Client: A target phenylalanine meets both helices of my 65-residue minibinder. The target is an HTH hxlR-type domain-containing protein from Methanobacteriaceae.

Target sequence: MAKFESNYCPVNETLKIISGKWHLLIIRDLFFGKTRFKEFKEDKPALSNKVLTECLKDLESNGLISKTNIDDSKITEYSLTEEGKRMNRILYELAMFTLEKDDTATDDESEEMTNIFKNTLNID

Starting binder: PPLSPAAEINLTLSTAQKMLRFLQRKRRKKRERGEGKGPVEEAAAADIAWATNLVKLPARRKRQQ

Computed backbone of the complex, before any changes:
């Protein structure tokens, strides 16, 4: 009998790739222009060096980010691959769910934030 | 065609400043409603730290070039 791993769920398969709370936040940071280890870490006091290293390795091994060395320096920069950029709609919907529930935002403030996320995440 | 690196940096700074202003107004409104304590205030501080670091990002990049 086939095991119920054949109980395939595309949402669950995606969650296996982005399983920790930090994975999507790092991808968000890359969309917003961060590219370096210290940049990802400095606003996240609960994120240890070990956990960030593991998160970046997971994202790289799944083909969502790549790293390069800046010429003649010790600086490593991370960037989204084309596959990693496809996470844009997931991030957008997470942000919109929160923004639509925000009872402190005026209509104008909500529209401005929506446009920022659309532009930053390349959403039509 | 894609934006030049300099134009891309300026777009990111403007975006970061708008985000920071939004988050600061939100924290102020929550404090006025008596909701500026505990986990709500901690989350607001974390969001503001995130946006603040985005605002500072171009200056850090410029010093390393």
């Amino acid at each position: 009998m086939a095991k119920f791993e054949s109980n395939y769920c595309p949402v669950n398969e995606t969650l296996k790739i982005i399983s920790g709370k930090w994975h999507l936040l790092i991808i968000r940071d890359l969309f917003f222009g961060k590219t370096r280890f210290k940049e990802f870490k400095e606003d996240k006091p609960a994120l240890s060096n070990k956990v960030l290293t593991e998160c970046l390795k997971d994202l790289e091994s799944n083909g969502l980010i790549s790293k390069t060395n800046i010429d003649d320096s010790k600086i490593t920069e991370y960037s989204l691959t084309e596959e990693g950029k496809r996470m844009n709609r997931i991030l957008y919907e997470l942000a919109m769910f929160t923004l639509e529930k925000d009872d402190t935002a005026t209509d104008d403030e909500s529209e401005e934030m929506t446009n920022i996320f659309k532009n930053t995440l390349n959403i039509d | 065609p894609p934006l030049s690196p300099a134009a891309e940096i300026n777009l990111t700074l403007s975006t970061a400043q708008k985000m920071l202003r939004f988050l600061q107004r939100k924290r102020r409104k929550k404090r006025e409603r008596g909701e500026g304590k505990g986990p709500v205030e901690e989350a607001a501080a974390a969001d503001i730290a995130w946006a603040t670091n985005l605002v500072k990002l171009p200056a850090r990049r410029k010093r390393q070039q």

Consultant: That is target Phe32, touched by binder Met19, Trp50 and Leu54. All structures and binding effects here are model predictions, so experiments might disagree. Each variant is made from and compared with the reference, the best design so far. Edited residues are the binder's, and their contact partners are the target's.

Client: Trp50, in helix 2, packs against Arg28, Phe32 and Asp43 and hydrogen-bonds to Asp29. Does Trp50Arg reduce affinity?

Consultant: Yes, predicted affinity falls sharply. The variant has no reliable placement on the target. Despite the nearby acids, arginine probably cannot replace the broad aromatic ring.

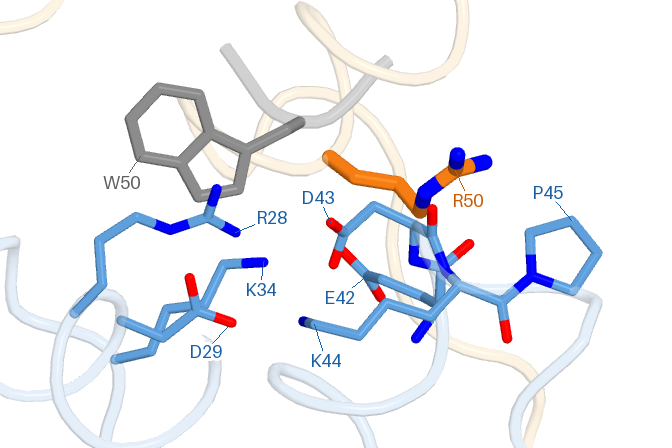
Trp50Arg overlaid on the earlier pose near target Arg28, Asp29 and Asp43, with the old side chain gray, the new orange and the target blue. In every panel, a dashed line is a polar contact in that particular model; some don't hold up in repeat predictions, and the text doesn't count them.

Client: Thr12, in helix 1, has no lasting contact. How would Thr12Asp change engagement with the target?

Consultant: Modelled engagement is about unchanged. Aspartate finds no partner either, perhaps for lack of reach.

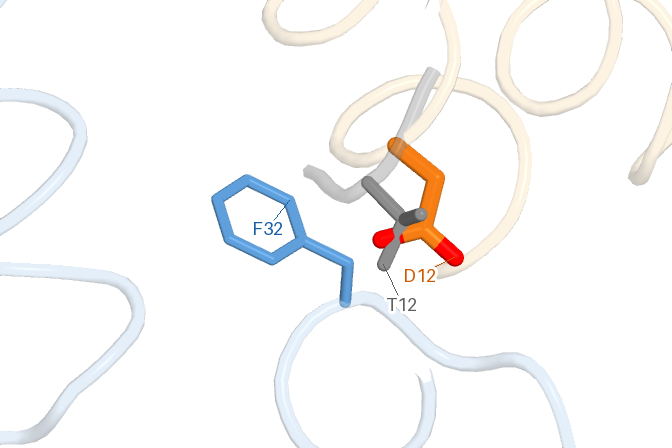
Thr12Asp near target Phe32.

Client: Arg33, in helix 1, forms a salt bridge with Asp103. Is Arg33Gly worse at binding than the reference?

Consultant: Yes, it is predicted to be worse. Glycine makes no stable contact, and binder Lys26 stops packing against Asp102. The missing bridge may be responsible, and glycine also tends to loosen helices.

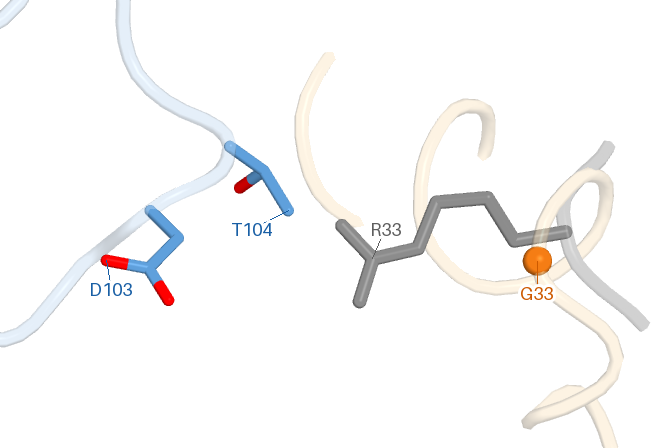
Arg33Gly beside target Asp103 and Thr104.

Client: Back at the unengaged Thr12, is the Thr12Arg version a better binder than the reference?

Consultant: Yes, far better by prediction, and it becomes the reference. Arg12 hydrogen-bonds to the backbone of Phe31 and Phe32 and rests against Gly33. It probably has the length and the hydrogen-bond donors to reach carbonyls at this helix end, both of which aspartate lacks.

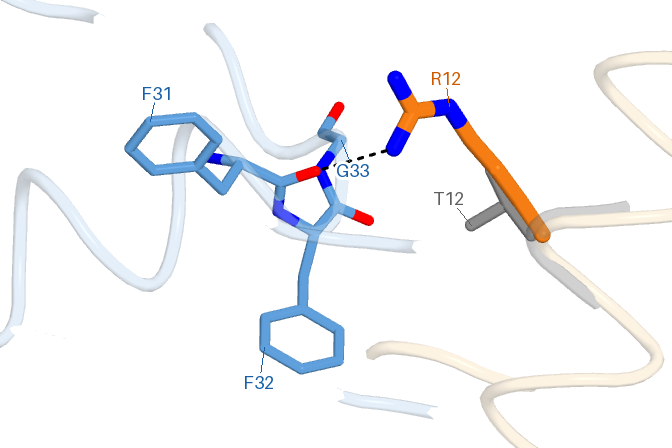
Thr12Arg with target Phe31, Phe32 and Gly33.

Client: Arg25, in helix 1, lies against Glu109 and forms a salt bridge with it. Is binding worse or better with Arg25Leu?

Consultant: Neither; computed binding is similar, so arginine stays. Leucine only grazes Glu109, binder Arg12 loses its backbone bonds, and binder Arg60 switches its bridge from Glu42 to Glu39. The bridge from position 25 seems dispensable.

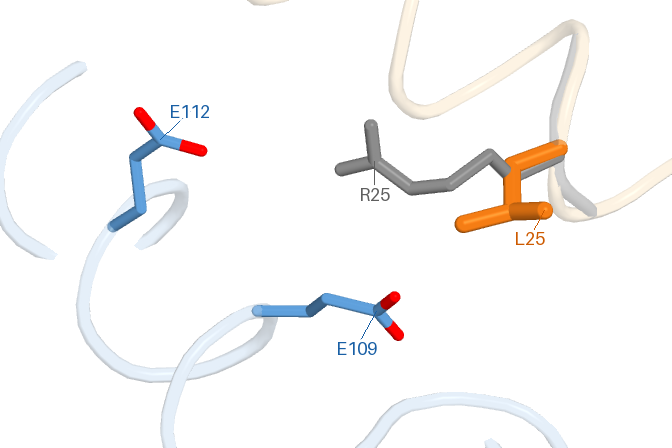
Arg25Leu near target Glu109 and Glu112.

Client: Assuming Arg25Tyr were built, replacing that same partner of Glu109, would it beat the reference?

Consultant: Probably not; it is expected to fall far short. Tyrosine hydrogen-bonds to the Thr104 backbone, while binder Phe22 leaves Glu109 and binder Arg12 loses its backbone bonds. Leucine gives up those bonds and the bridge without penalty, so a poor fit for the bulky ring is the likelier cause.

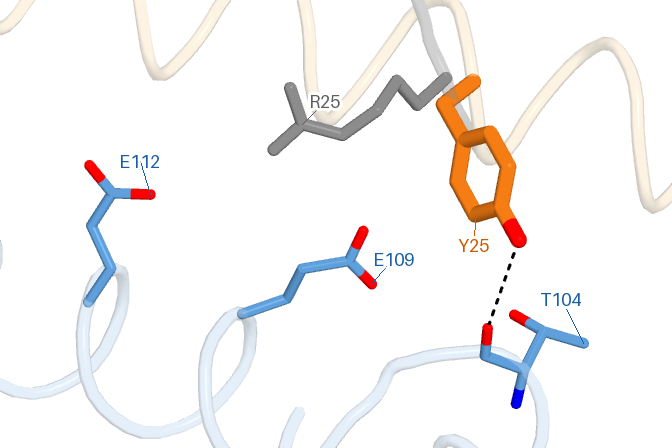
Arg25Tyr among target Thr104, Glu109 and Glu112.

Client: Leu57, in helix 2, sits against Lys34 and Glu39. Does Leu57Glu reduce affinity?

Consultant: Yes, modelled affinity drops greatly. Glutamate still touches Glu39, but its charge lies close to both Glu39 and Glu42, suggesting repulsion. Binder Arg12 also loses its backbone bonds, and binder Asn53 leaves Glu42.

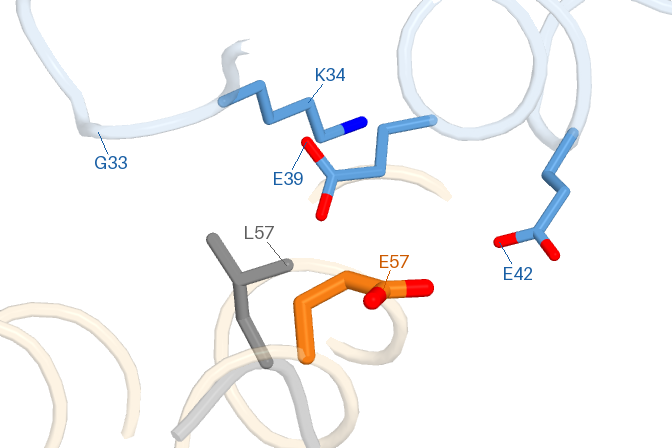
Leu57Glu with target Lys34, Glu39 and Glu42.

Client: Phe22, in helix 1, contacts Ala105, Glu109 and Met113. How would Phe22Met change engagement?

Consultant: Predicted engagement holds level, and Phe22 is kept. Methionine lies against Glu109, Glu112 and Met113, so a flexible nonpolar chain can apparently stand in for the ring.

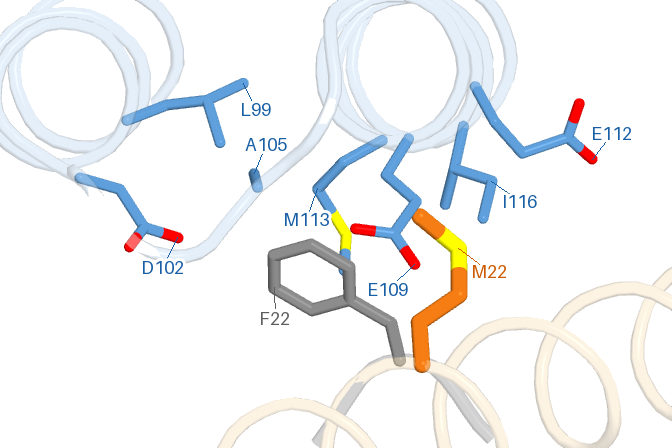
Phe22Met among target Ala105, Glu109, Glu112 and Met113.

Client: Returning to Trp50, set among Arg28, Asp29, Phe32 and Asp43, is Trp50His worse than the reference?

Consultant: Yes, far worse in the predictions, with no dependable bound arrangement. Histidine is aromatic and can hydrogen-bond, but is probably too small and polar. Together with arginine, this suggests the site needs tryptophan's large ring surface.

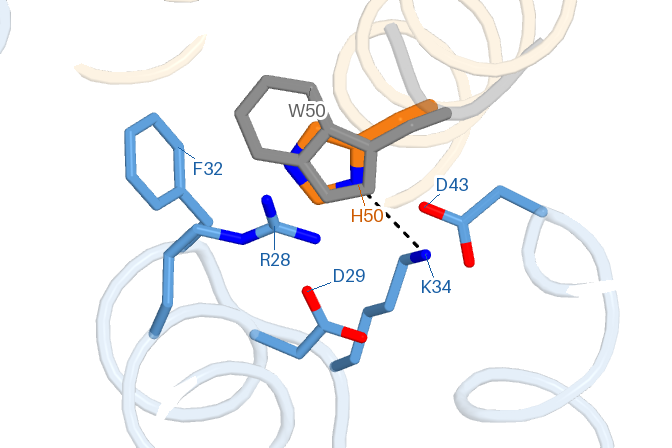
Trp50His near target Arg28, Asp29, Phe32 and Asp43.

Client: Leu57Ser replaces the leucine touching Lys34 and Glu39. Is that version a better binder?

Consultant: No, it is computed to be a much poorer one. Serine holds no contact, binder Arg61 loses its hydrogen bond to Thr35, and binder Arg12 loses its bond to Phe31. Since serine is uncharged, leucine's nonpolar bulk seems to matter in itself.

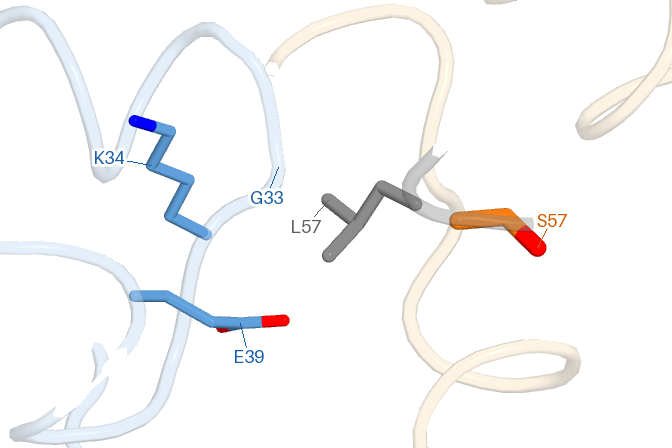
Leu57Ser beside target Gly33, Lys34 and Glu39.

Client: Pro58, in helix 2, has no persistent contact. Is binding worse or better with Pro58Trp?

Consultant: Predicted binding is better, and this variant, which keeps Arg12, becomes the reference. Trp58 hydrogen-bonds to the Phe32 backbone and covers Gly33, taking over both contacts from binder Arg12. The ring may bury more surface, and removing proline may also steady the helix.

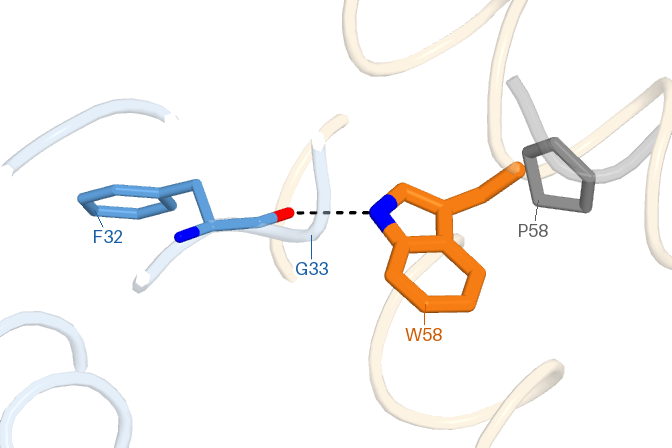
Pro58Trp with target Phe32 and Gly33.

Client: Lys18, in helix 1, leans on Glu112 and Ile116. If built, would Lys18Tyr beat the reference?

Consultant: Probably not; they are expected to be even, so lysine stays. Tyrosine keeps both contacts and adds Met113, but extra packing here apparently brings little.

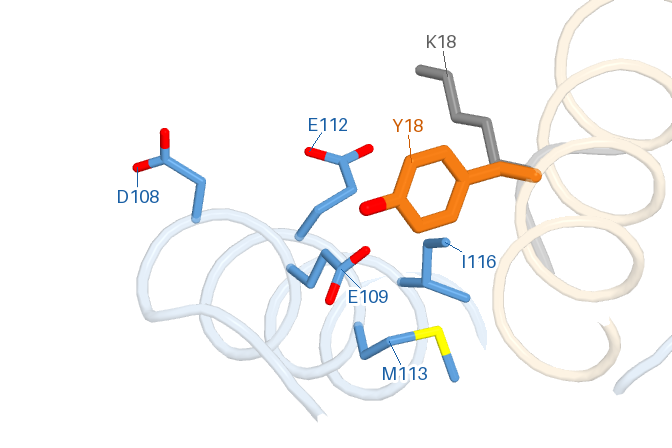
Lys18Tyr near target Glu112, Met113 and Ile116.

Client: Trp58 bonds to the Phe32 backbone and covers Gly33. Does Trp58Ile reduce affinity?

Consultant: Yes, computed affinity decreases. Isoleucine merely brushes Phe32, although binder Arg12 regains its bond there. Replacing proline thus seems insufficient, and tryptophan's ring or its hydrogen bond likely contributes.

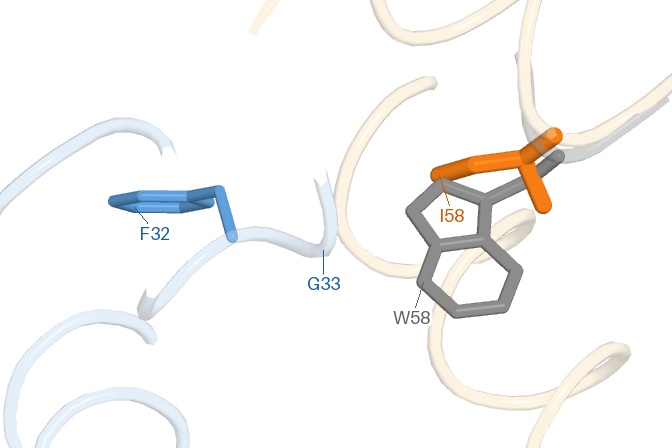
Trp58Ile beside target Phe32 and Gly33.

Client: Thr15, in helix 1, touches Ile116. How would Thr15Lys change engagement?

Consultant: Modelled engagement is much the same, so threonine remains. Lysine keeps the Ile116 contact and adds hydrogen bonds to Asn119 and Thr120, which may only replace bonds to water.

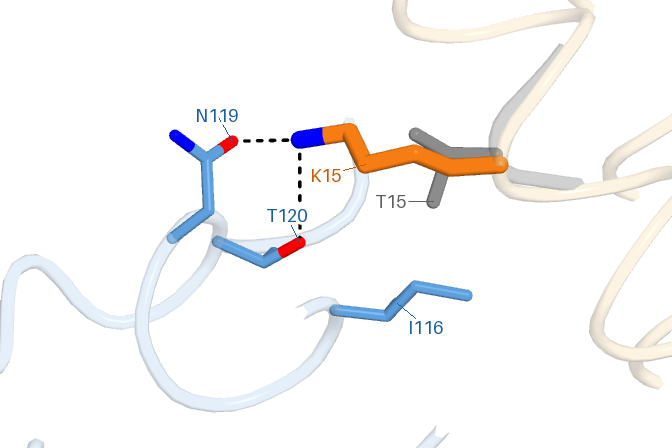
Thr15Lys with target Ile116, Asn119 and Thr120.

Client: Lys30, in helix 1, forms a salt bridge with Asp103 and touches Thr104. Is Lys30Asn worse at binding?

Consultant: No, the predictions are comparable, and the reference stands. Asparagine loses the bridge and only skims Thr104. Binder Arg33 also pairs with Asp103, perhaps making this bridge redundant.

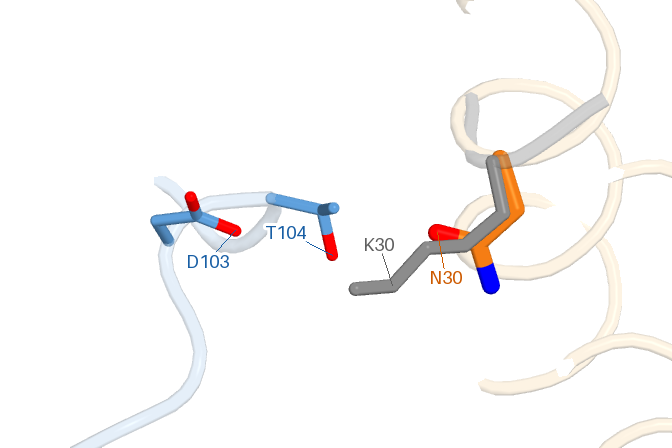
Lys30Asn near target Asp103 and Thr104.

Client: Lys26, in helix 1, packs against Asp102 and pairs with its charge. Is the Lys26His version a better binder?

Consultant: No, they are predicted to be on par, so lysine stays. Histidine scarcely reaches Asp102 and Thr104. New packing by binder Phe22 on Leu99 and binder Arg25 on Glu109 may offset the lost bridge.

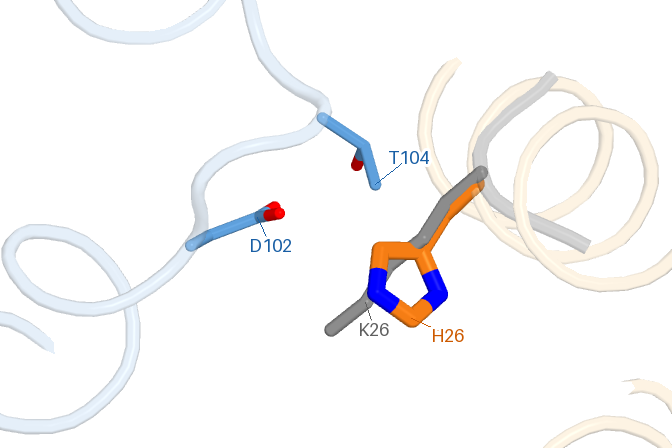
Lys26His beside target Asp102 and Thr104.

Client: Assuming Lys26Thr were built, replacing that same partner of Asp102, would it beat the reference?

Consultant: Probably not; modelled binding is even. Threonine rests on Thr104 instead, and the same Leu99 and Glu109 contacts appear. Both variants suggest the Asp102 bridge is optional.

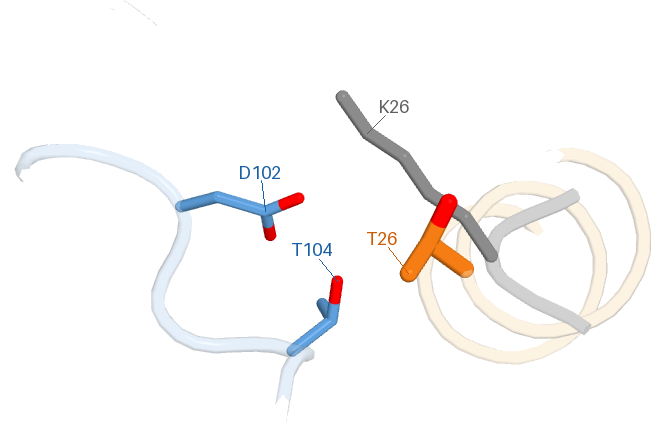
Lys26Thr with target Asp102 and Thr104.

Client: Which design comes out best overall?

Consultant: The one carrying Thr12Arg and Pro58Trp. It is predicted to bind far better than the start, with a confidently modelled interface.

Final binder: PPLSPAAEINLRLSTAQKMLRFLQRKRRKKRERGEGKGPVEEAAAADIAWATNLVKLWARRKRQQ

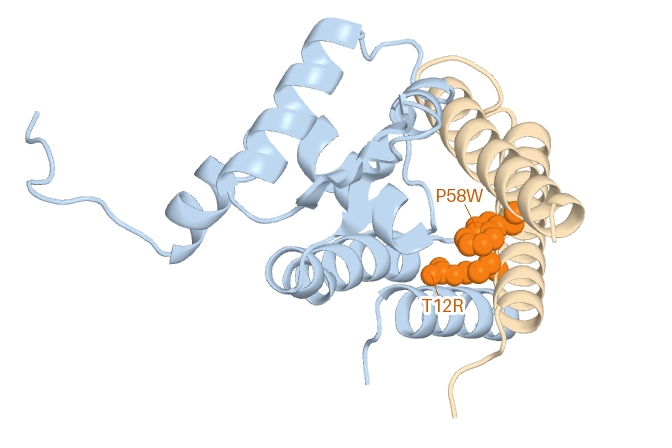
The final complex, with the target pale blue, the binder pale orange, and binder Arg12 and Trp58 as orange spheres.

Client: So what does this target want from a binder?

Consultant: The predictions favor a close fit around target Phe32 and the following loop. On the binder, that means tryptophan at 50 for broad packing and a bond to Asp29, and nonpolar leucine at 57 against Lys34 and Glu39. Far-reaching hydrogen-bond donors, arginine at 12 and tryptophan at 58, engage the backbone of Phe31 and Phe32. Farther away, binder Arg33 is worth keeping opposite Asp103.

Much of helix 1 is more forgiving. Position 22 accepts phenylalanine or methionine, the bridges from 25, 26 and 30 can each be lost individually, and added contacts at 15 and 18 bring no clear gain. The predictions argue against arginine or histidine at 50, an acidic or small polar residue at 57, isoleucine at 58, tyrosine at 25 and glycine at 33.